Interviewer: The site on this VanZ-like target is mostly helical and greasy, with aromatic and aliphatic side chains bordered by a few charges. How does a binder cover that surface while accommodating its polar edges?

The target sequence is: MIPSLPQDKANHFFYGSLIFLAALAAFKRPDVAYSVVLFAAVGKEAIDWLINQRAIRAGLPPPHGVEFFDVLATCAGGAVPLLARMI

The starting minibinder, 94 residues long, is: NEEEEDEEERRRRRELIKNLLEITAAAKIVEKDGKVDEVIDLLSKFEKSPDPQIAKFAKIAKDVVEYAEKTGGKLPPLEIAFALPFGMVKADQQ

Co-folded model of the target and the binder:
Amino acid sequence: MIPSLPQDKANHFFYGSLIFLAALAAFKRPDVAYSVVLFAAVGKEAIDWLINQRAIRAGLPPPHGVEFFDVLATCAGGAVPLLARMI
Amino acid sequence: NEEEEDEEERRRRRELIKNLLEITAAAKIVEKDGKVDEVIDLLSKFEKSPDPQIAKFAKIAKDVVEYAEKTGGKLPPLEIAFALPFGMVKADQQ
């Protein structure tokens, strides 16, 4: 079985696309919408890091991975509707 | 088993592609007309997804869109503005 790495990135990819759509609808500016995608991608990893630190202090294994590639997948997902709308 | 995993993976990929096409179409409608009806309809569809991660995130995203439409494009309140990264964490189960 191939590792589920593409599957995990597909989930982040989808969330990125959905974030862009929601932010575009909310703010009507694609530059702002993509900035929201970046904020959410980085913010999610920061929240995961904080949750991991709390678990470690409680003597538990960290429940989340903090991965730079998750940020890249979310950003790539937001780029799909961004680029498609520019046509 | 491996056969079931392969079929589920193909189904998830087809679902992802379908969802991305819908998202792209809705984005073009927003740019063309400035109307968010298609976005809200699509998010309502995702809200009914059997995947609780997608359903939770779609609800949050829909609330953001509706709030922004109600306020004429002003920034949403702080708790809504941060809801997107929290929604991703909640959707990312562990």

Designer: We can examine that through substitutions in the binder, comparing each variant with the running best. All structures and binding changes here come from a model's prediction of the interface, not from measurement.

Interviewer: Take R12S with V30W. In the binder's first helix, R12 rests against target Q7, and V30 against target L24 and K28.

Designer: Computed binding goes down, and the binder can no longer be placed reliably. Tryptophan may be too bulky for the valine's space, but the effects of the two substitutions can't be separated.

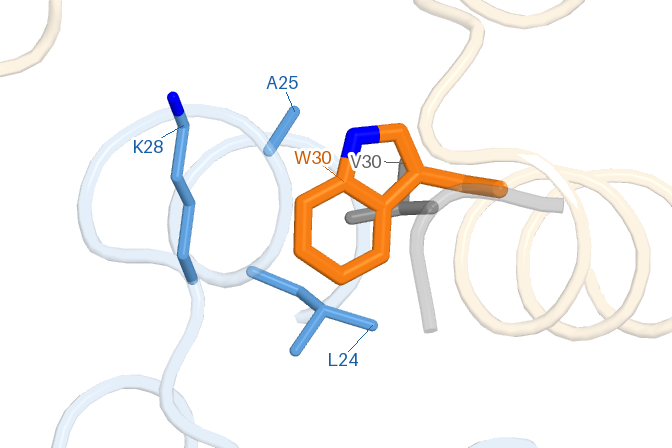
V30W beside target L24, A25 and K28, with the old side chain gray, the new one orange and target residues blue. Throughout, dashed lines are the polar contacts of just the one model drawn; the text counts only contacts that most of the models share.

Interviewer: What about I54V with F86L? I54, in the third helix, meets target F14, while F86, in the fourth, meets target I47.

Designer: Computed binding holds steady. Both smaller side chains keep those partners, suggesting that these greasy contacts tolerate a little trimming.

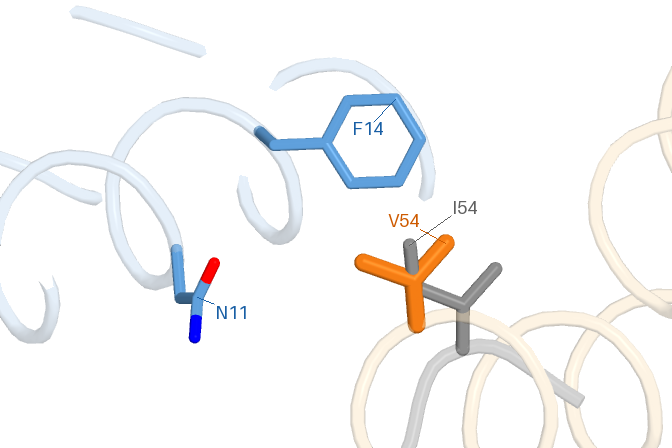
I54V with target N11 and F14.

Interviewer: And L16F, where the first-helix leucine lies against target F14?

Designer: There is no real change in computed binding. The ring reaches target A10 and F13 as well as F14, and binder P85 picks up target K44. Touching more residues brings no evident benefit here.

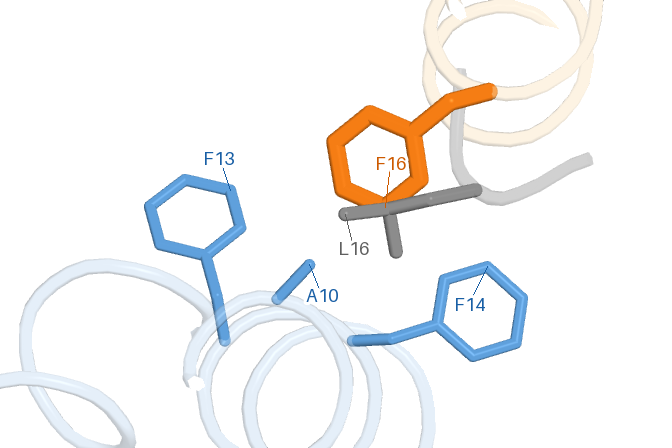
L16F with target A10, F13 and F14.

Interviewer: E9D shortens a first-helix glutamate that only grazes target Q7. What happens?

Designer: Computed binding stays level. The aspartate has no lasting contact with the target, and there was probably little to lose.

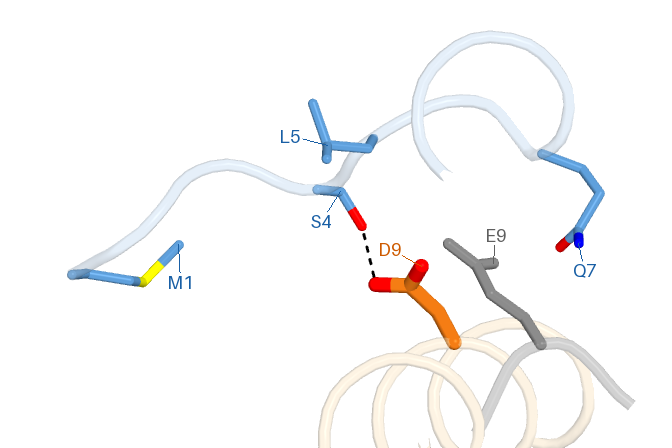
E9D with target M1, S4, L5 and Q7.

Interviewer: How about V39A with L75H? V39, in the second helix, sits against target L21 and A25, and the loop residue L75 brushes target F27.

Designer: Computed binding goes down sharply, leaving no trustworthy arrangement of the complex. Alanine may open a gap in the hydrophobic interface, while histidine brings polarity to a greasy neighborhood. Either or both could be responsible.

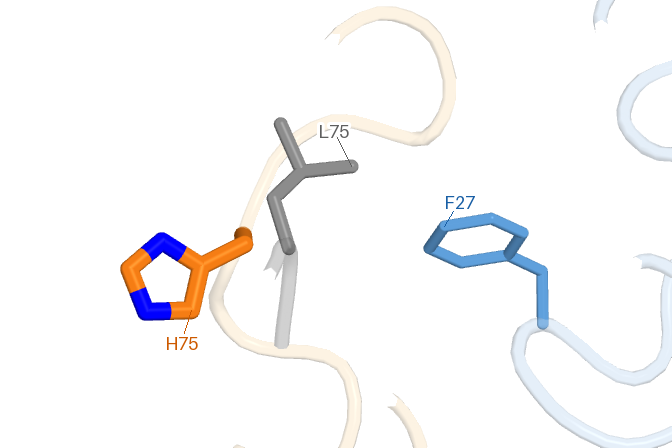
L75H near target F27, with the variant overlaid on the earlier design's pose.

Interviewer: D41A and F46I are both in the second helix. D41 has no regular target partner, while F46 contacts target F14 and L18.

Designer: Computed binding is about the same. A41 stays off the target, and I46 keeps target F14 but loses L18. Binder P85 also gains target K44. An aromatic ring seems dispensable at binder position 46.

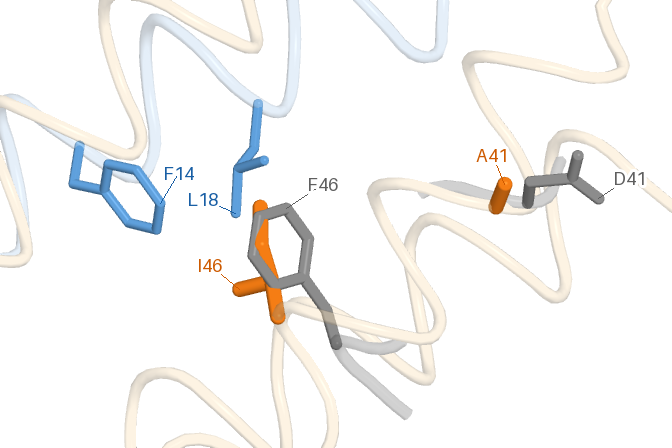
F46I and D41A with target F14 and L18.

Interviewer: What does T24S do? That first-helix threonine leans on target A84.

Designer: It leaves computed binding essentially unchanged. Serine only skims target V80, P81 and A84, while binder K28 gains contact with target R85. The lost methyl group may matter little, or the new contact may compensate.

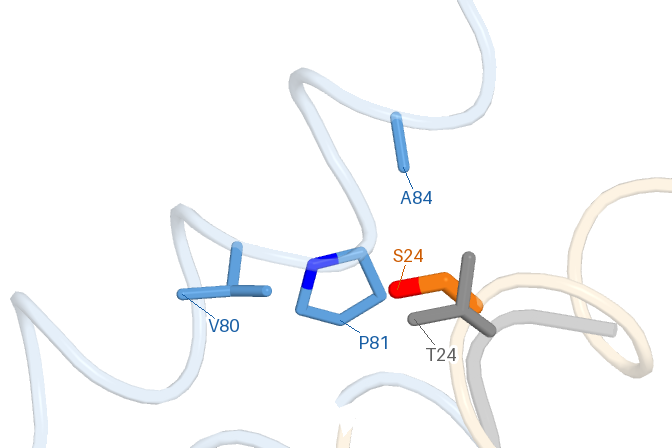
T24S with target V80, P81 and A84.

Interviewer: And I54M, replacing the isoleucine next to target F14?

Designer: Computed binding hardly moves. Methionine meets the same ring, as valine does, so the position appears to accept several hydrophobic shapes.

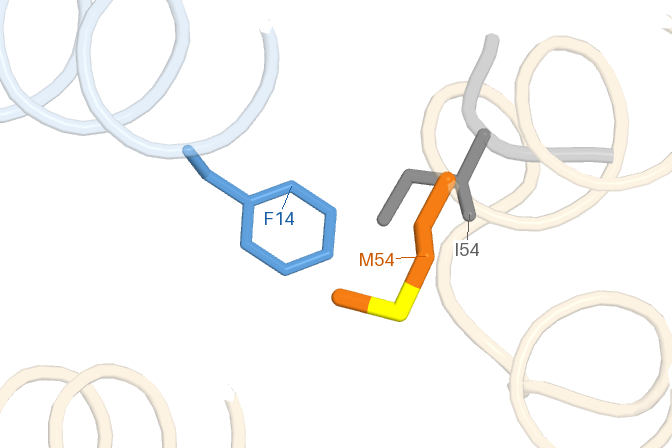
I54M with target F14.

Interviewer: E9Y puts an aromatic ring in place of the glutamate that grazes target Q7. How does it fare?

Designer: Computed binding is level. Tyrosine makes only glancing contact with target L5. Like aspartate, it probably sits too far toward the edge to contribute.

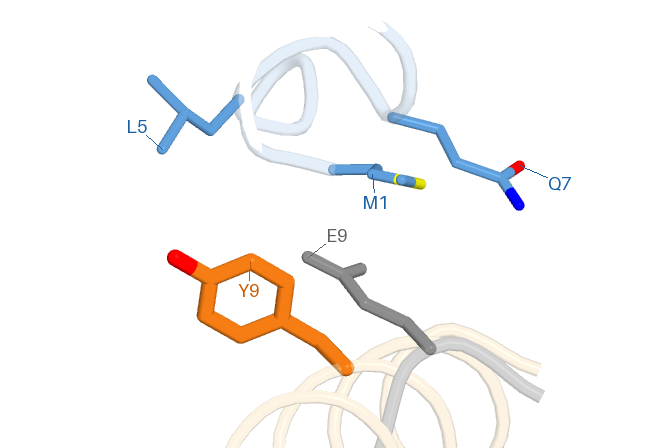
E9Y with target M1, L5 and Q7.

Interviewer: What about R12H, at the arginine resting on target Q7?

Designer: Computed binding stays where it is, although histidine makes no persistent target contact. The arginine's contact therefore looks expendable. That casts suspicion on V30W in the earlier pair, without proving that serine is harmless.

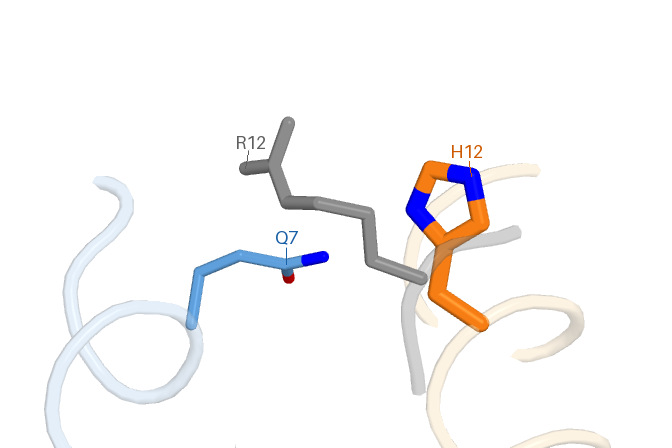
R12H with target Q7.

Interviewer: Consider F46Y with G73N. F46 contacts target F14 and L18, and G73, in a loop, lies just within reach of target A26.

Designer: Computed binding goes down a long way, and the binder's placement becomes uncertain. Tyrosine might bury a hydroxyl without a partner, a cost that phenylalanine and isoleucine avoid. Asparagine might instead crowd the target or disturb a turn that needs glycine. The pair doesn't distinguish these explanations.

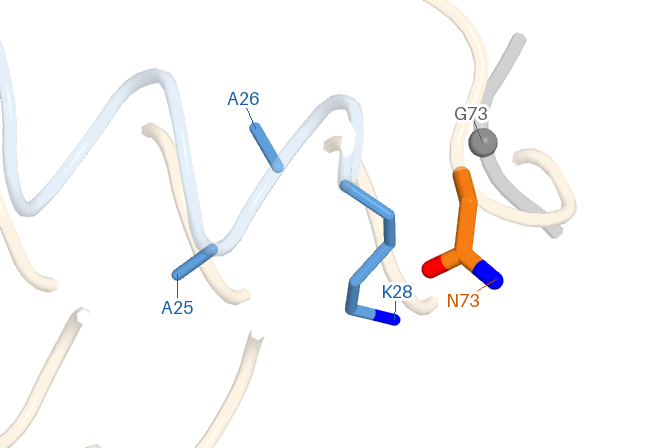
G73N near target A25, A26 and K28, with the variant overlaid on the earlier design's pose.

Interviewer: A27V and E31V are in the first helix. Binder A27 lightly contacts target L21, L24 and P81, and E31 forms a salt bridge with target R85.

Designer: Together they send computed binding down, with no dependable structure from which to read new contacts. Valine at 31 cannot keep the charge pair, and valine at 27 may crowd its neighbors. Branching close to the backbone also makes valine a poorer helix former. Any of these could contribute.

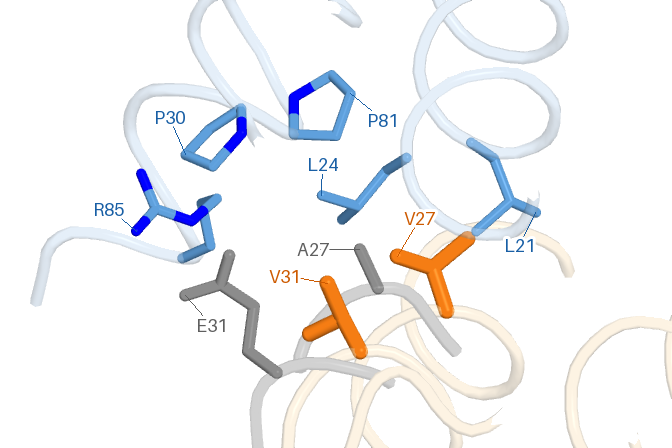
E31V and A27V near target L21, L24, P30, P81 and R85, with the variant overlaid on the earlier design's pose.

Interviewer: What of Q53I with Q94W? Q53, in the third helix, brushes target Y15, and Q94, at the binder's tail, has no settled contact.

Designer: Computed binding shows no clear shift. I53 now sits against target Y15, and W94 against target H12, Y15 and K44. The contacts don't explain why this extra packing brings no gain.

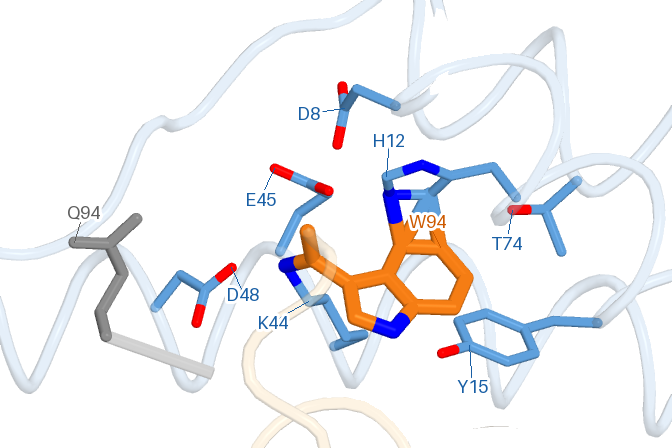
Q94W with target residues including H12, Y15 and K44, with the old binder overlaid on the new pose.

Interviewer: R12K keeps the positive charge of the arginine beside target Q7. What follows?

Designer: Much the same computed binding. Lysine forms a hydrogen bond with target Q7, but such a bond probably competes with water and adds little. The starting design remains the running best.

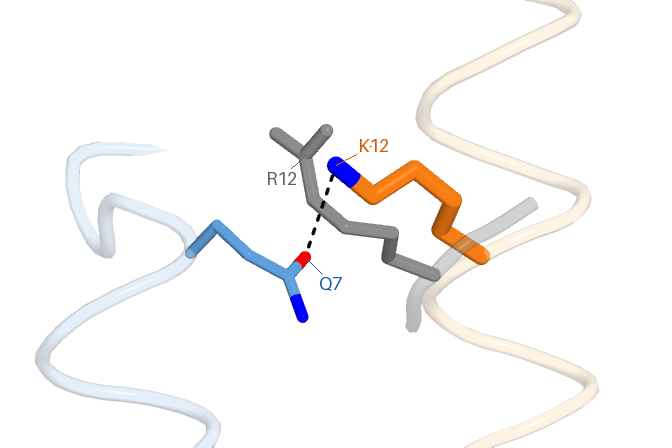
R12K with target Q7, with the old binder overlaid on the new pose.

Interviewer: And P85A? This proline sits in the fourth helix, against target F39, A40 and G43.

Designer: Computed binding goes up by a large margin, and this variant becomes the running best. Alanine nestles against target A40, G43 and K44. Elsewhere, binder E9 gains contact with target S4, binder D51 hydrogen-bonds to target Q7, and binder I54 reaches target N11.

Proline lacks the backbone amide hydrogen that a regular helix uses. Alanine restores it and is still small enough for the shallow surface formed by the target's alanine and glycine. A more regular helix plausibly seats the whole binder better, which would fit the distant new contacts.

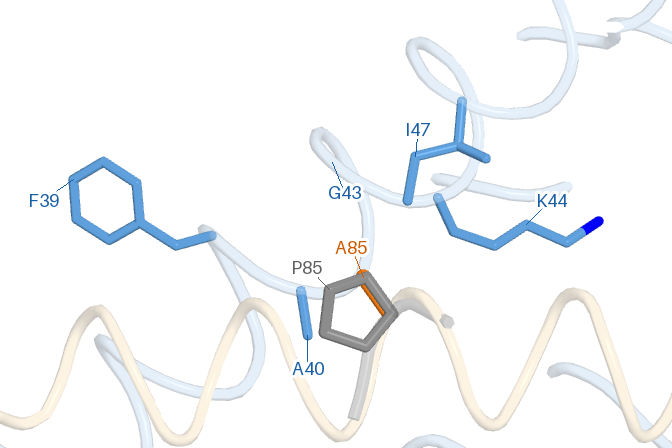
P85A with target F39, A40, G43, K44 and I47.

Interviewer: With P85A carried forward, what about E5K and P76S? E5, in the first helix, has no stable target contact, and P76, in the loop before the fourth helix, grazes target F27.

Designer: Computed binding goes up, so both substitutions join the running best. K5 still has no target partner, and S76 still only grazes target F27. Binder E69 gains a salt bridge with target K28, while binder E9 loses target S4. The effect looks indirect: serine may relax the loop, or lysine may ease repulsion in the binder's acidic opening stretch. Neither can be credited alone.

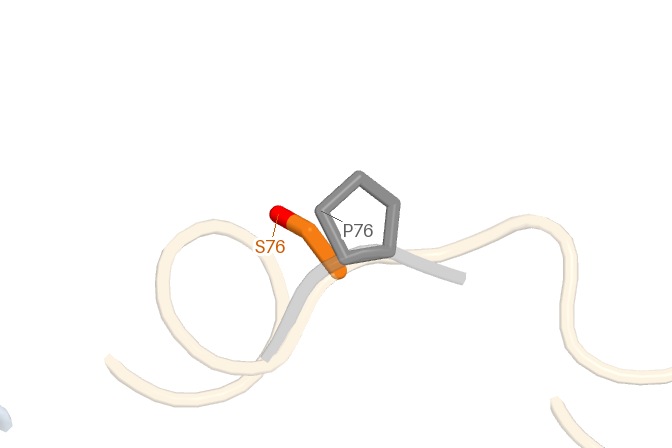
P76S, with no target residue near enough to be drawn.

Interviewer: How about D6A in the first helix and I60V in the third? Neither original residue consistently touches the target.

Designer: Computed binding is effectively unchanged. The replacements also stay off the target, which probably explains it, although binder L16 loses its contact with target F14. Neither substitution is kept.

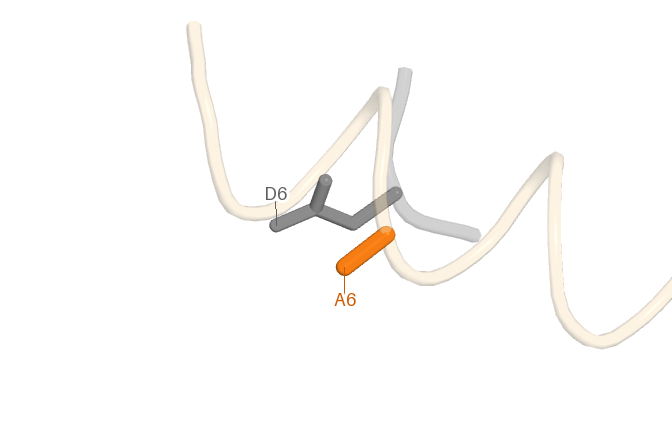
D6A, with no target residue near enough to be drawn.

Interviewer: And L16F with L75V? L16 lies against target F14, and L75 brushes target F27 from its loop.

Designer: Computed binding goes down. Yet F16 reaches target A10, F13 and F14, and V75 settles against target F27. Binder L20 also gains target F14, and binder T24 gains target V80 and P81. These contacts don't account for the drop. L16F alone is neutral in the starting design, which points toward L75V, but the background has changed, so that remains an inference.

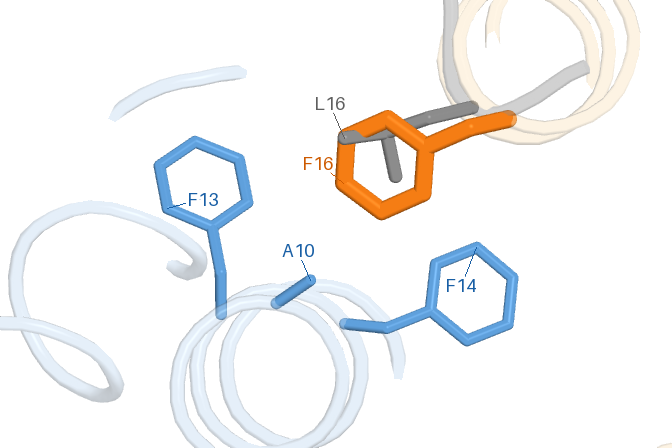
L16F with target A10, F13 and F14.

Interviewer: Which design comes out best overall?

Designer: The one carrying E5K, P76S and P85A. Its computed binding is far above that of the start, and its interface is predicted with confidence.

Its sequence is: NEEEKDEEERRRRRELIKNLLEITAAAKIVEKDGKVDEVIDLLSKFEKSPDPQIAKFAKIAKDVVEYAEKTGGKLSPLEIAFALAFGMVKADQQ

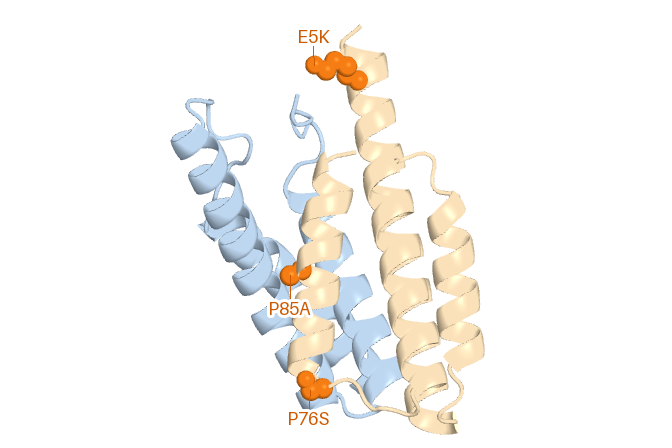
The whole final complex, with the target pale blue, the binder pale orange and the side chains of E5K, P76S and P85A as orange spheres.

Interviewer: So what does this target want from a binder?

Designer: The predictions favor a broad hydrophobic face. Binder I23 lies among target F14, S17, L18, L21 and P81. Binder V30, V39 and V65 cover the target's stretch from L21 to A25, and binder F57 and M88 meet target Y15 and I19. Binder positions 46, 54 and 86 accept the nonpolar alternatives tried. The clearest preference is for alanine over proline at binder position 85, where a small, helix-friendly residue faces target A40 and G43.

Around that face, the best model pairs opposite charges: binder E31 with target R85, binder E69 with target K28, and binder D92 with target K44. Binder K5 and S76 are favored as a pair, while the substitutions at peripheral positions 9 and 12 offer no gain.

The warnings all come from paired substitutions, so they are tentative. In the binder, the predictions argue against added bulk at 27 or 30, losing the acid at 31, shrinking V39, adding a hydroxyl at 46, and replacing G73 or L75 in the loop. They favor side chains that suit the helix and fit the available space over larger ones that merely touch more of the target.